# Mutating a minibinder against a pentapeptide repeat protein

A tyrosine near the N-terminus of a pentapeptide repeat-containing protein from Odoribacteraceae sits where two parts of a 63-residue minibinder meet their target. The binder's third strand pairs with the strand that carries this tyrosine, while its helix touches the same residue and nearby nonpolar side chains.

Target sequence: MAFYDVLFKECKLTGTDFSSCNLFSSFRFGQCQMRYVNFRKMKMIKTSFTMCDMAGADFANANLQGSFFGQCDLSGAMFHNTDLTAADFSIAYNRVVIPGNNKLKNAVFSRFNIEGLVVHLGIKLKG

Starting binder: MVEATITVENGGKKTVYSFTMPDKEDVQVVIEIALEIISEIRKARSKKNRKSNIRIEIIMKDV

This is the structural model for those sequences.
Amino acid sequence: MAFYDVLFKECKLTGTDFSSCNLFSSFRFGQCQMRYVNFRKMKMIKTSFTMCDMAGADFANANLQGSFFGQCDLSGAMFHNTDLTAADFSIAYNRVVIPGNNKLKNAVFSRFNIEGLVVHLGIKLKG
Amino acid sequence: MVEATITVENGGKKTVYSFTMPDKEDVQVVIEIALEIISEIRKARSKKNRKSNIRIEIIMKDV
Repeated sequence: MAFYDVLFKECKLTGTDFSSCNLFSSFRFGQCQMRYVNFRKMKMIKTSFTMCDMAGADFANANLQGSFFGQCDLSGAMFHNTDLTAADFSIAYNRVVIPGNNKLKNAVFSRFNIEGLVVHLGIKLKG
Repeated sequence: MVEATITVENGGKKTVYSFTMPDKEDVQVVIEIALEIISEIRKARSKKNRKSNIRIEIIMKDV
């Protein structure tokens, strides 16, 4: 850590609106209840989320470059015009639905949760 | 009611701030307090030329 970081630990933040808060480049969230939180337009470069319930979280127009979503529930999370360059979803729990209007260069997925990149196309998958 | 605890670690010294808020969705207040603490530490560090990590841990829970 350079000079400071901030960890939200075991917080109940359901529905919290962070969009008007000052940005911390080193925000981290652990074991937080974060359903429907608003992170629109936030700069969250290399932010880590671990063991967080983030169902329905809103990341529209956010910068999530290099972020990490470890063992997080992202069901219904909204990614629209979101920079997910090098973001790591490889151990996120459920299918993460990410439509084609997001930056995904070098983003990491497991083979078991890659379907979220293509479900919006209406294709059938067998396996 | 929300109980907020801010633990600040500066150069190995821990300081704990704890307070209760009637509105659990007022996270902006907690963040503003944390930012003020960081600002004061940075002012003191600049005067003393110290180099140390500042770590802030925030816990917010219903009570």

All structures and binding outcomes here come from computation, not from experiment. Each step mutates the incumbent, the best design so far.

## Step 1: I31G+M60R

In the binder's helix, I31 rests against target F8 and C21. On its pairing strand, M60 touches target C11 and forms a backbone hydrogen bond with K12.

The pair is predicted to diminish binding sharply. No reliable bound arrangement emerges, so there are no new contacts to inspect. Glycine probably removes packing and weakens the helix, although arginine may also contribute.

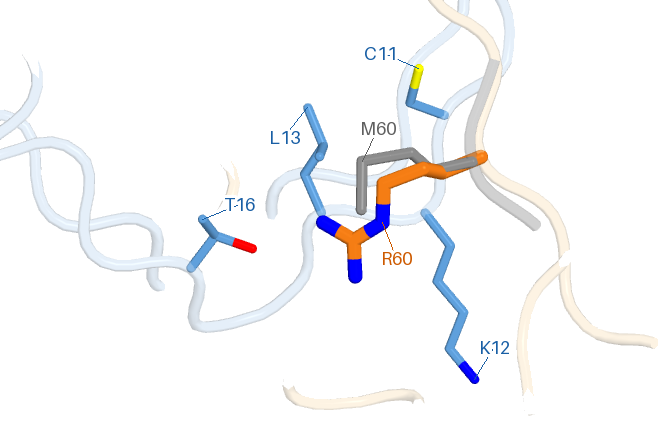
M60R is shown with target C11, K12, L13 and T16, with the old side chain gray, the new one orange and target residues blue. Here and below, any dashes link polar atoms that lie close in one sampled model; the text follows the consensus of the predictions, so the two can differ.

## Step 2: R45N+I56V

Helix residue R45 has no lasting target contact. Strand residue I56 lies against target V6 and shares backbone hydrogen bonds with D5 and L7.

These mutations are predicted to boost binding, and both enter the incumbent. V56 keeps the same contacts, while binder L35 reaches target F27 and binder N53 bonds to the backbone of target F3. The smaller valine may let its neighbors settle, but its effect cannot be separated from that of R45N.

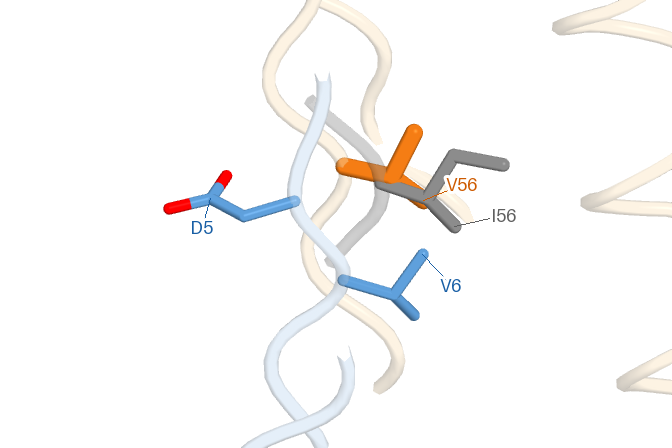
I56V is shown beside target D5 and V6.

## Step 3: L35N+I54V+E57A

Helix residue L35 contacts target F24 and F27. On the strand, I54 touches target Y4 and pairs with F3 and D5, while binder E57 meets target L7.

Predicted binding diminishes greatly, and the incumbent stands. N35 loses target F27, A57 only grazes target L7, and V54 keeps its partners. A polar amide beside aromatic rings is one plausible cost.

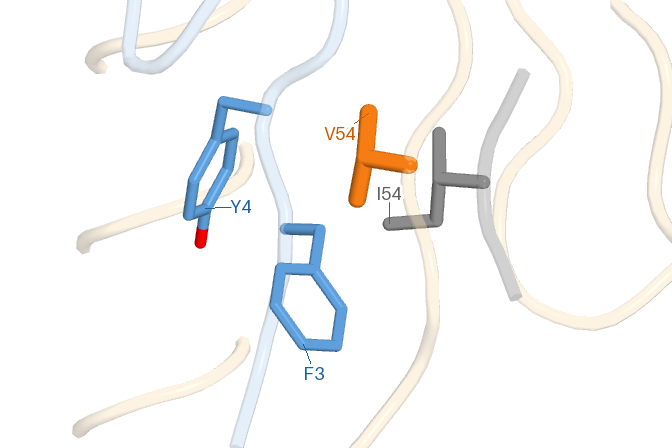
I54V appears with target F3 and Y4.

## Step 4: I31F+L35V+I58V

The helix presents I31 to target F8, C21 and F27, and L35 to target F24 and F27. Strand residue I58 covers target V6 and F8.

This combination is predicted to diminish binding substantially. F31 adds target F18 and L23, but V35 loses target F27 and V58 loses target V6. The larger ring apparently fails to offset two shortened side chains, and may itself fit poorly.

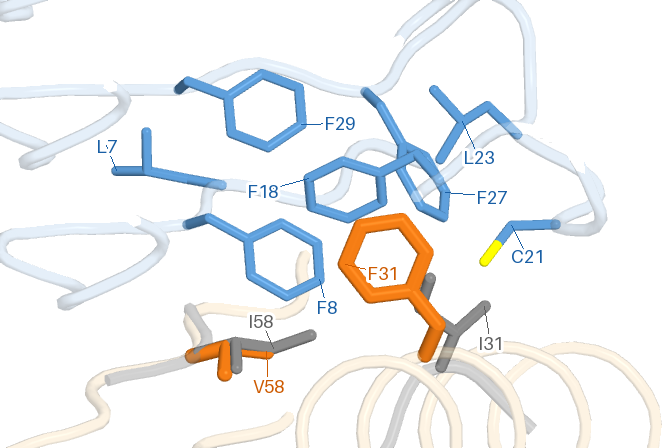
I31F and I58V are drawn among target residues including F8, F18, C21, L23 and F27.

## Step 5: K24L+I59F

Binder loop residue K24 touches target K12 and hydrogen-bonds to its backbone. Strand residue I59 leans on target K9.

The change is predicted to diminish binding. L24 still touches target K12, but its side chain cannot make the hydrogen bond, and F59 merely brushes target K9 and C11. Either mutation could be responsible.

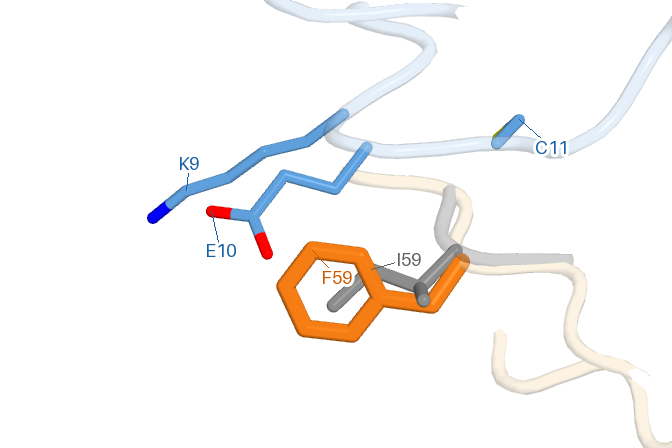
I59F is shown near target K9, E10 and C11.

## Step 6: I38K+V56I+D62A

Helix residue I38 meets target Y4. Along the strand, V56 contacts target V6, and D62 contacts target K12.

Together the mutations diminish predicted binding steeply. K38 trades target Y4 for a salt bridge with D5, and A62 loses its contact. I56 keeps its partners, but the two contacts gained in step 2 disappear, as does the bond between binder I54 and target F3. A new charge pair seems a poor substitute for nonpolar packing and strand pairing.

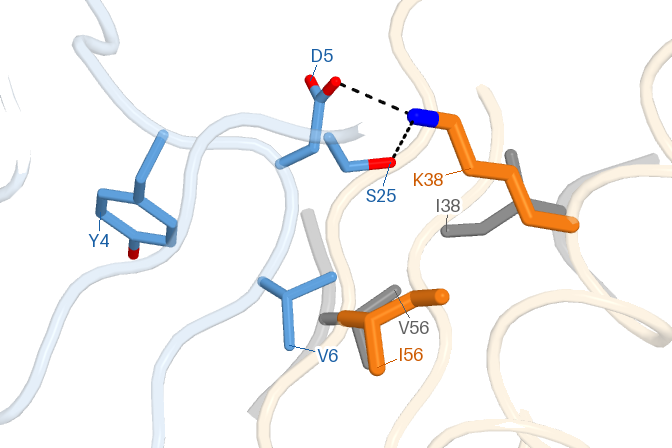
V56I and I38K appear with target Y4, D5, V6 and S25.

## Step 7: I31L+R55Q

Helix residue I31 nestles among target F8, C21 and F27, while strand residue R55 skims target F3 and D5.

The pair is predicted to diminish binding. L31 loses target C21, Q55 grazes only target D5, and binder N53 releases target F3. Leucine matches isoleucine in size but branches differently, so shape may matter here, although R55Q could share the cost.

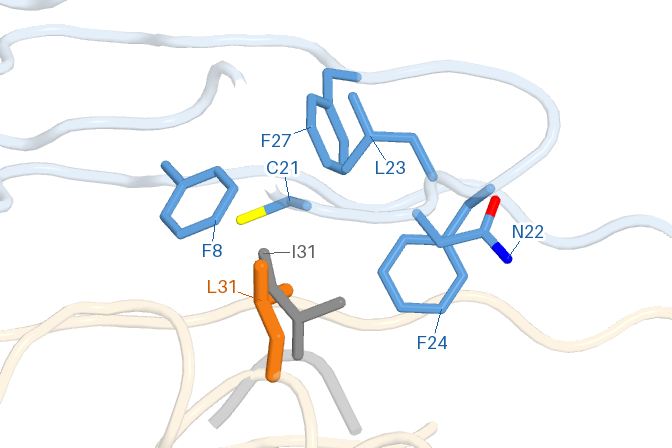
I31L is drawn with target residues including F8, C21, F24 and F27.

## Step 8: R55E+V56A+I58P

All three positions lie on the pairing strand. R55 has only glancing contacts, whereas V56 and I58 together bond to the backbone of target D5, L7 and K9 and cover V6 and F8.

Predicted binding diminishes drastically, and no dependable complex is found. Proline lacks the backbone NH used in strand pairing, making it the likeliest cause, while alanine offers less surface to bury.

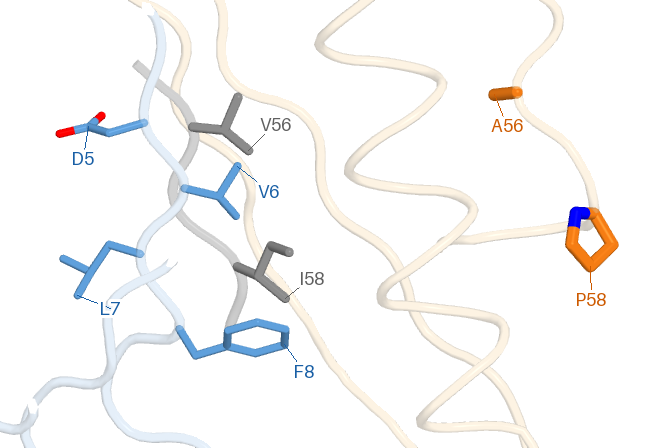
I58P and V56A are laid onto the earlier design's pose beside target D5, V6, L7 and F8.

## Step 9: K51D+I54V+I58V

Loop residue K51 lightly touches target A2. On the strand, I54 meets target Y4, and I58 meets target V6 and F8.

The set is predicted to diminish binding markedly. D51 gains hydrogen bonds to the backbone of target M1 and A2, and both valines preserve strand pairing. However, V58 again loses target V6, and binder I31 shifts from target C21 and F27 to F18. Position 58 may need isoleucine's extra reach.

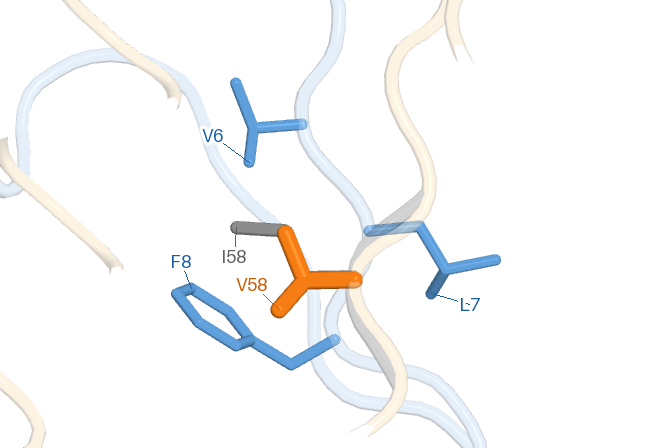
I58V is shown against target V6, L7 and F8.

## Step 10: I54K+V56I+I59Y

Strand residues I54, V56 and I59 touch target Y4, V6 and K9, respectively.

These replacements are predicted to diminish binding severely. I56 and Y59 retain their contacts, but K54 loses target Y4 and its backbone bonds to F3 and D5. Binder N53 also leaves target F3, suggesting that a charge at position 54 frays this end of the pairing.

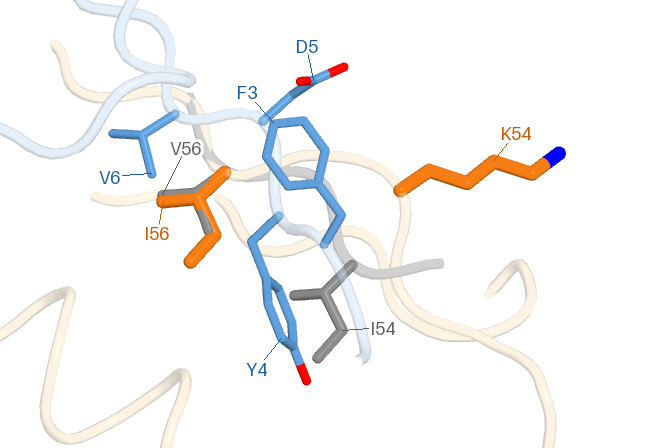
V56I and I54K appear alongside target F3, Y4, D5 and V6.

## Step 11: V27M+N53I+R55E

Binder helix residue V27 contacts target T16 and F18. Loop residue N53 bonds to the backbone of target F3, and strand residue R55 skims target F3 and D5.

Predicted binding is greatly diminished. M27 exchanges target F18 for L13, I53 loses the hydrogen bond, and E55 grazes target D5. The missing bond and the approach of two negative charges are both plausible penalties.

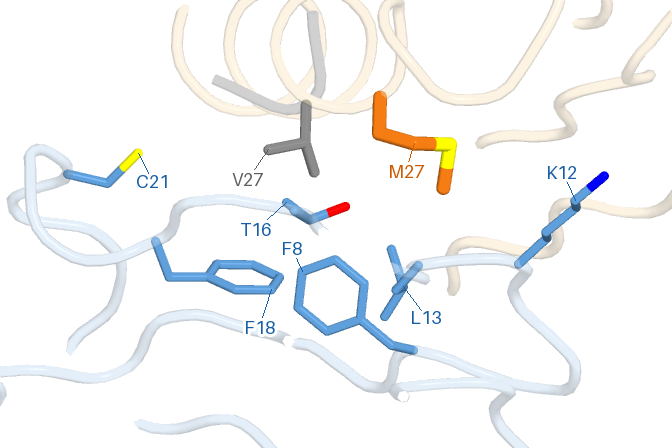
V27M is drawn with target residues including L13, T16 and F18.

## Step 12: V27K+I31V+E57S

On the helix, V27 covers target T16 and F18, and I31 covers target F8, C21 and F27. Strand residue E57 touches target L7.

The trio is predicted to diminish binding heavily, and the binder cannot be placed with confidence. Lysine beside a shortened residue 31 plausibly spoils the helix's nonpolar face, but no contacts are available to confirm this.

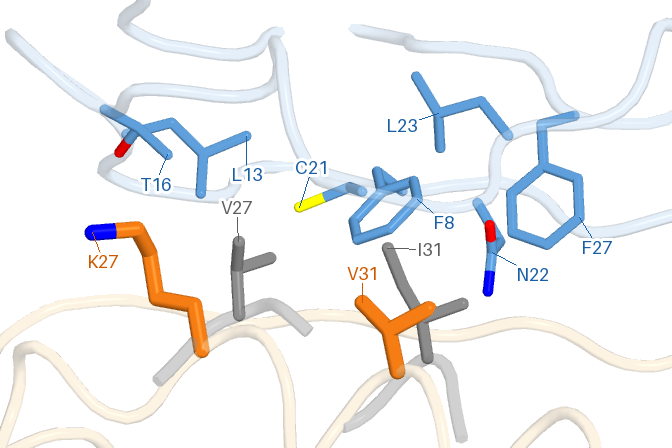
I31V and V27K are laid onto the earlier design's pose near target residues including F8, T16, C21 and F27.

## Step 13: R42M+I54V

Helix residue R42 and strand residue I54 both lie against target Y4.

Predicted binding is essentially unchanged, so the incumbent from step 2 stays. V54 keeps its backbone bonds but loses the tyrosine. Meanwhile, M42 touches target F3 and Y4, and binder L35 also reaches target Y4. The helix may be supplying packing that the strand gives up.

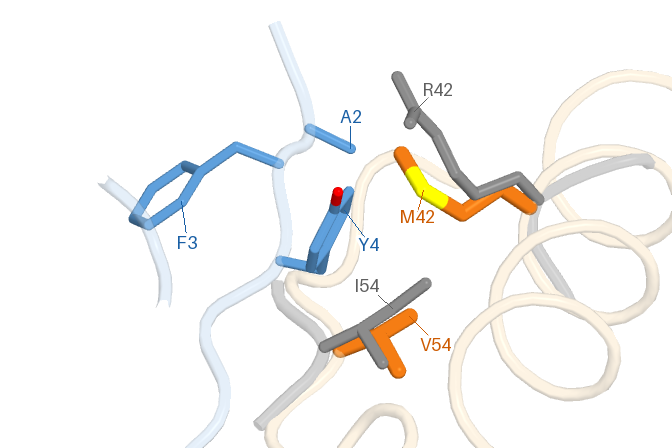
I54V and R42M are shown with target A2, F3 and Y4.

## Step 14: L35F+I54M+D62L

Helix residue L35 meets target F24 and F27. On the strand, I54 touches target Y4 and pairs with F3 and D5, while binder D62 contacts target K12.

This variant is predicted to diminish binding strongly. F35 swaps target F24 for L23, M54 loses the backbone bond to target F3, and L62 still touches target K12. Binder I58 also loses target V6, so the new nonpolar shapes may displace the binder.

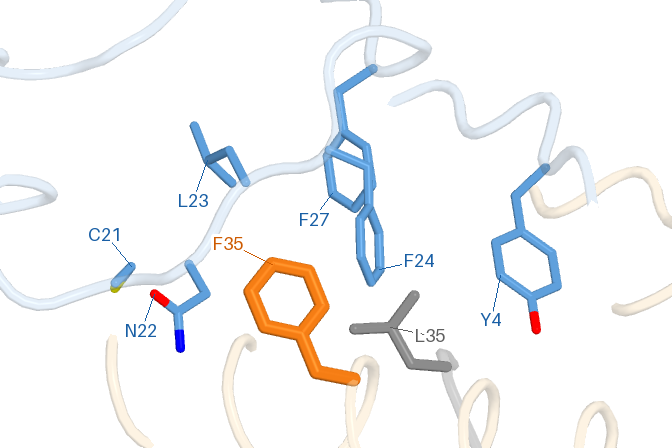
L35F appears among target residues including Y4, L23, F24 and F27.

## Step 15: Y17F+K24D+I41L

Neither Y17, on the binder's second strand, nor I41, on its helix, touches the target consistently. Loop residue K24 contacts target K12 and bonds to its backbone.

The mutations are predicted to boost binding, and all three join the incumbent. None of the new residues makes a lasting target contact, so direct contacts do not explain the gain. An indirect shift of the helix may: binder I31 gains target L23 and F24 while losing F8 and F27, binder A34 gains target F24, and binder L35 loses target F27.

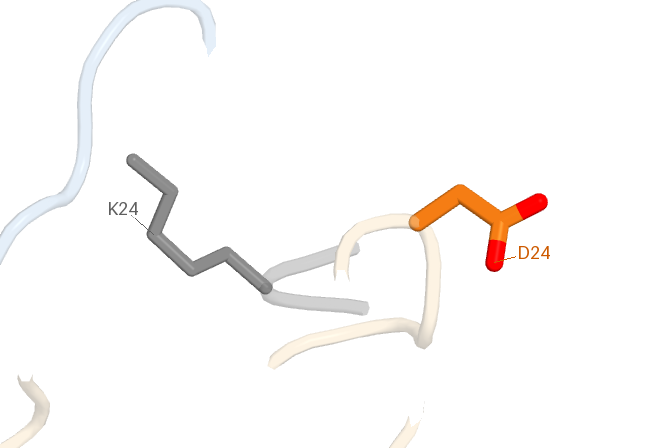
K24D is shown with the old binder laid onto the new pose, with no target residue close enough to draw.

## Step 16: V27I+N53D+R55F

Helix residue V27 now touches only target T16. Loop residue N53 bonds to the backbone of target F3, and strand residue R55 brushes target D5.

This set is predicted to boost binding and becomes the incumbent. I27 spans target L13, T16 and F18, and binder I31 also gains target F18. D53 both bonds to and rests against target F3, while F55 only skims target F3 and D5. Fuller packing at position 27 is a reasonable explanation, though no variant isolates it.

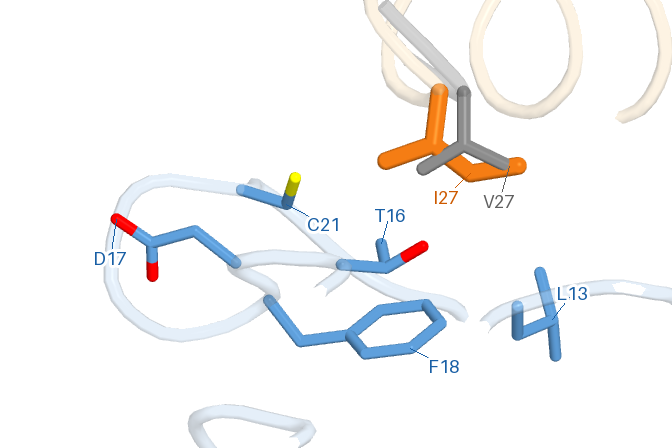
V27I is shown with target L13, T16, D17, F18 and C21.

## The resulting design

The best design overall: MVEATITVENGGKKTVFSFTMPDDEDIQVVIEIALEIISELRKANSKKNRKSDIFVEIIMKDV

It carries Y17F+K24D+V27I+I41L+R45N+N53D+R55F+I56V. Its interface is modelled with confidence, and its predicted binding is far better than that of the start.

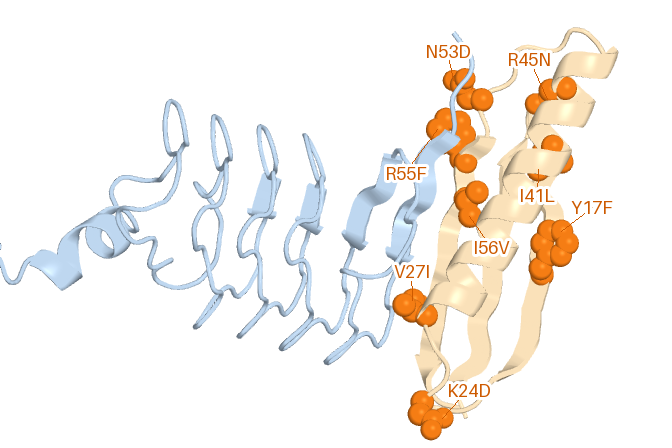
The final complex shows the target in pale blue, the binder in pale orange and side chains that differ from the start as orange spheres.

## What this target wants from a binder

The predictions favor an unbroken strand whose positions 54, 56, 58 and 60 pair with the backbone of target F3, D5, L7, K9 and K12. Nonpolar side chains suit these positions: I54 against target Y4, V56 against target V6, I58 across target V6, F8 and F24, and M60 against target C11 and L13. At the edges, binder position 53 offers a polar side chain to target F3, and binder E57, K61 and D62 form salt bridges with target K9, E10 and K12, respectively.

On the helix, the predictions favor medium-sized aliphatic residues. Binder I27, I31, L35 and I38 together cover target Y4, L13, F18, C21, L23 and F24.

Because every mutation comes with others, the cautions are inferences. The predictions disfavor lysine at binder positions 27, 38 and 54, proline or valine at 58, and each replacement tried for I31 or L35. Extra bulk or an added polar contact appears to offer little when strand pairing or close nonpolar packing is lost.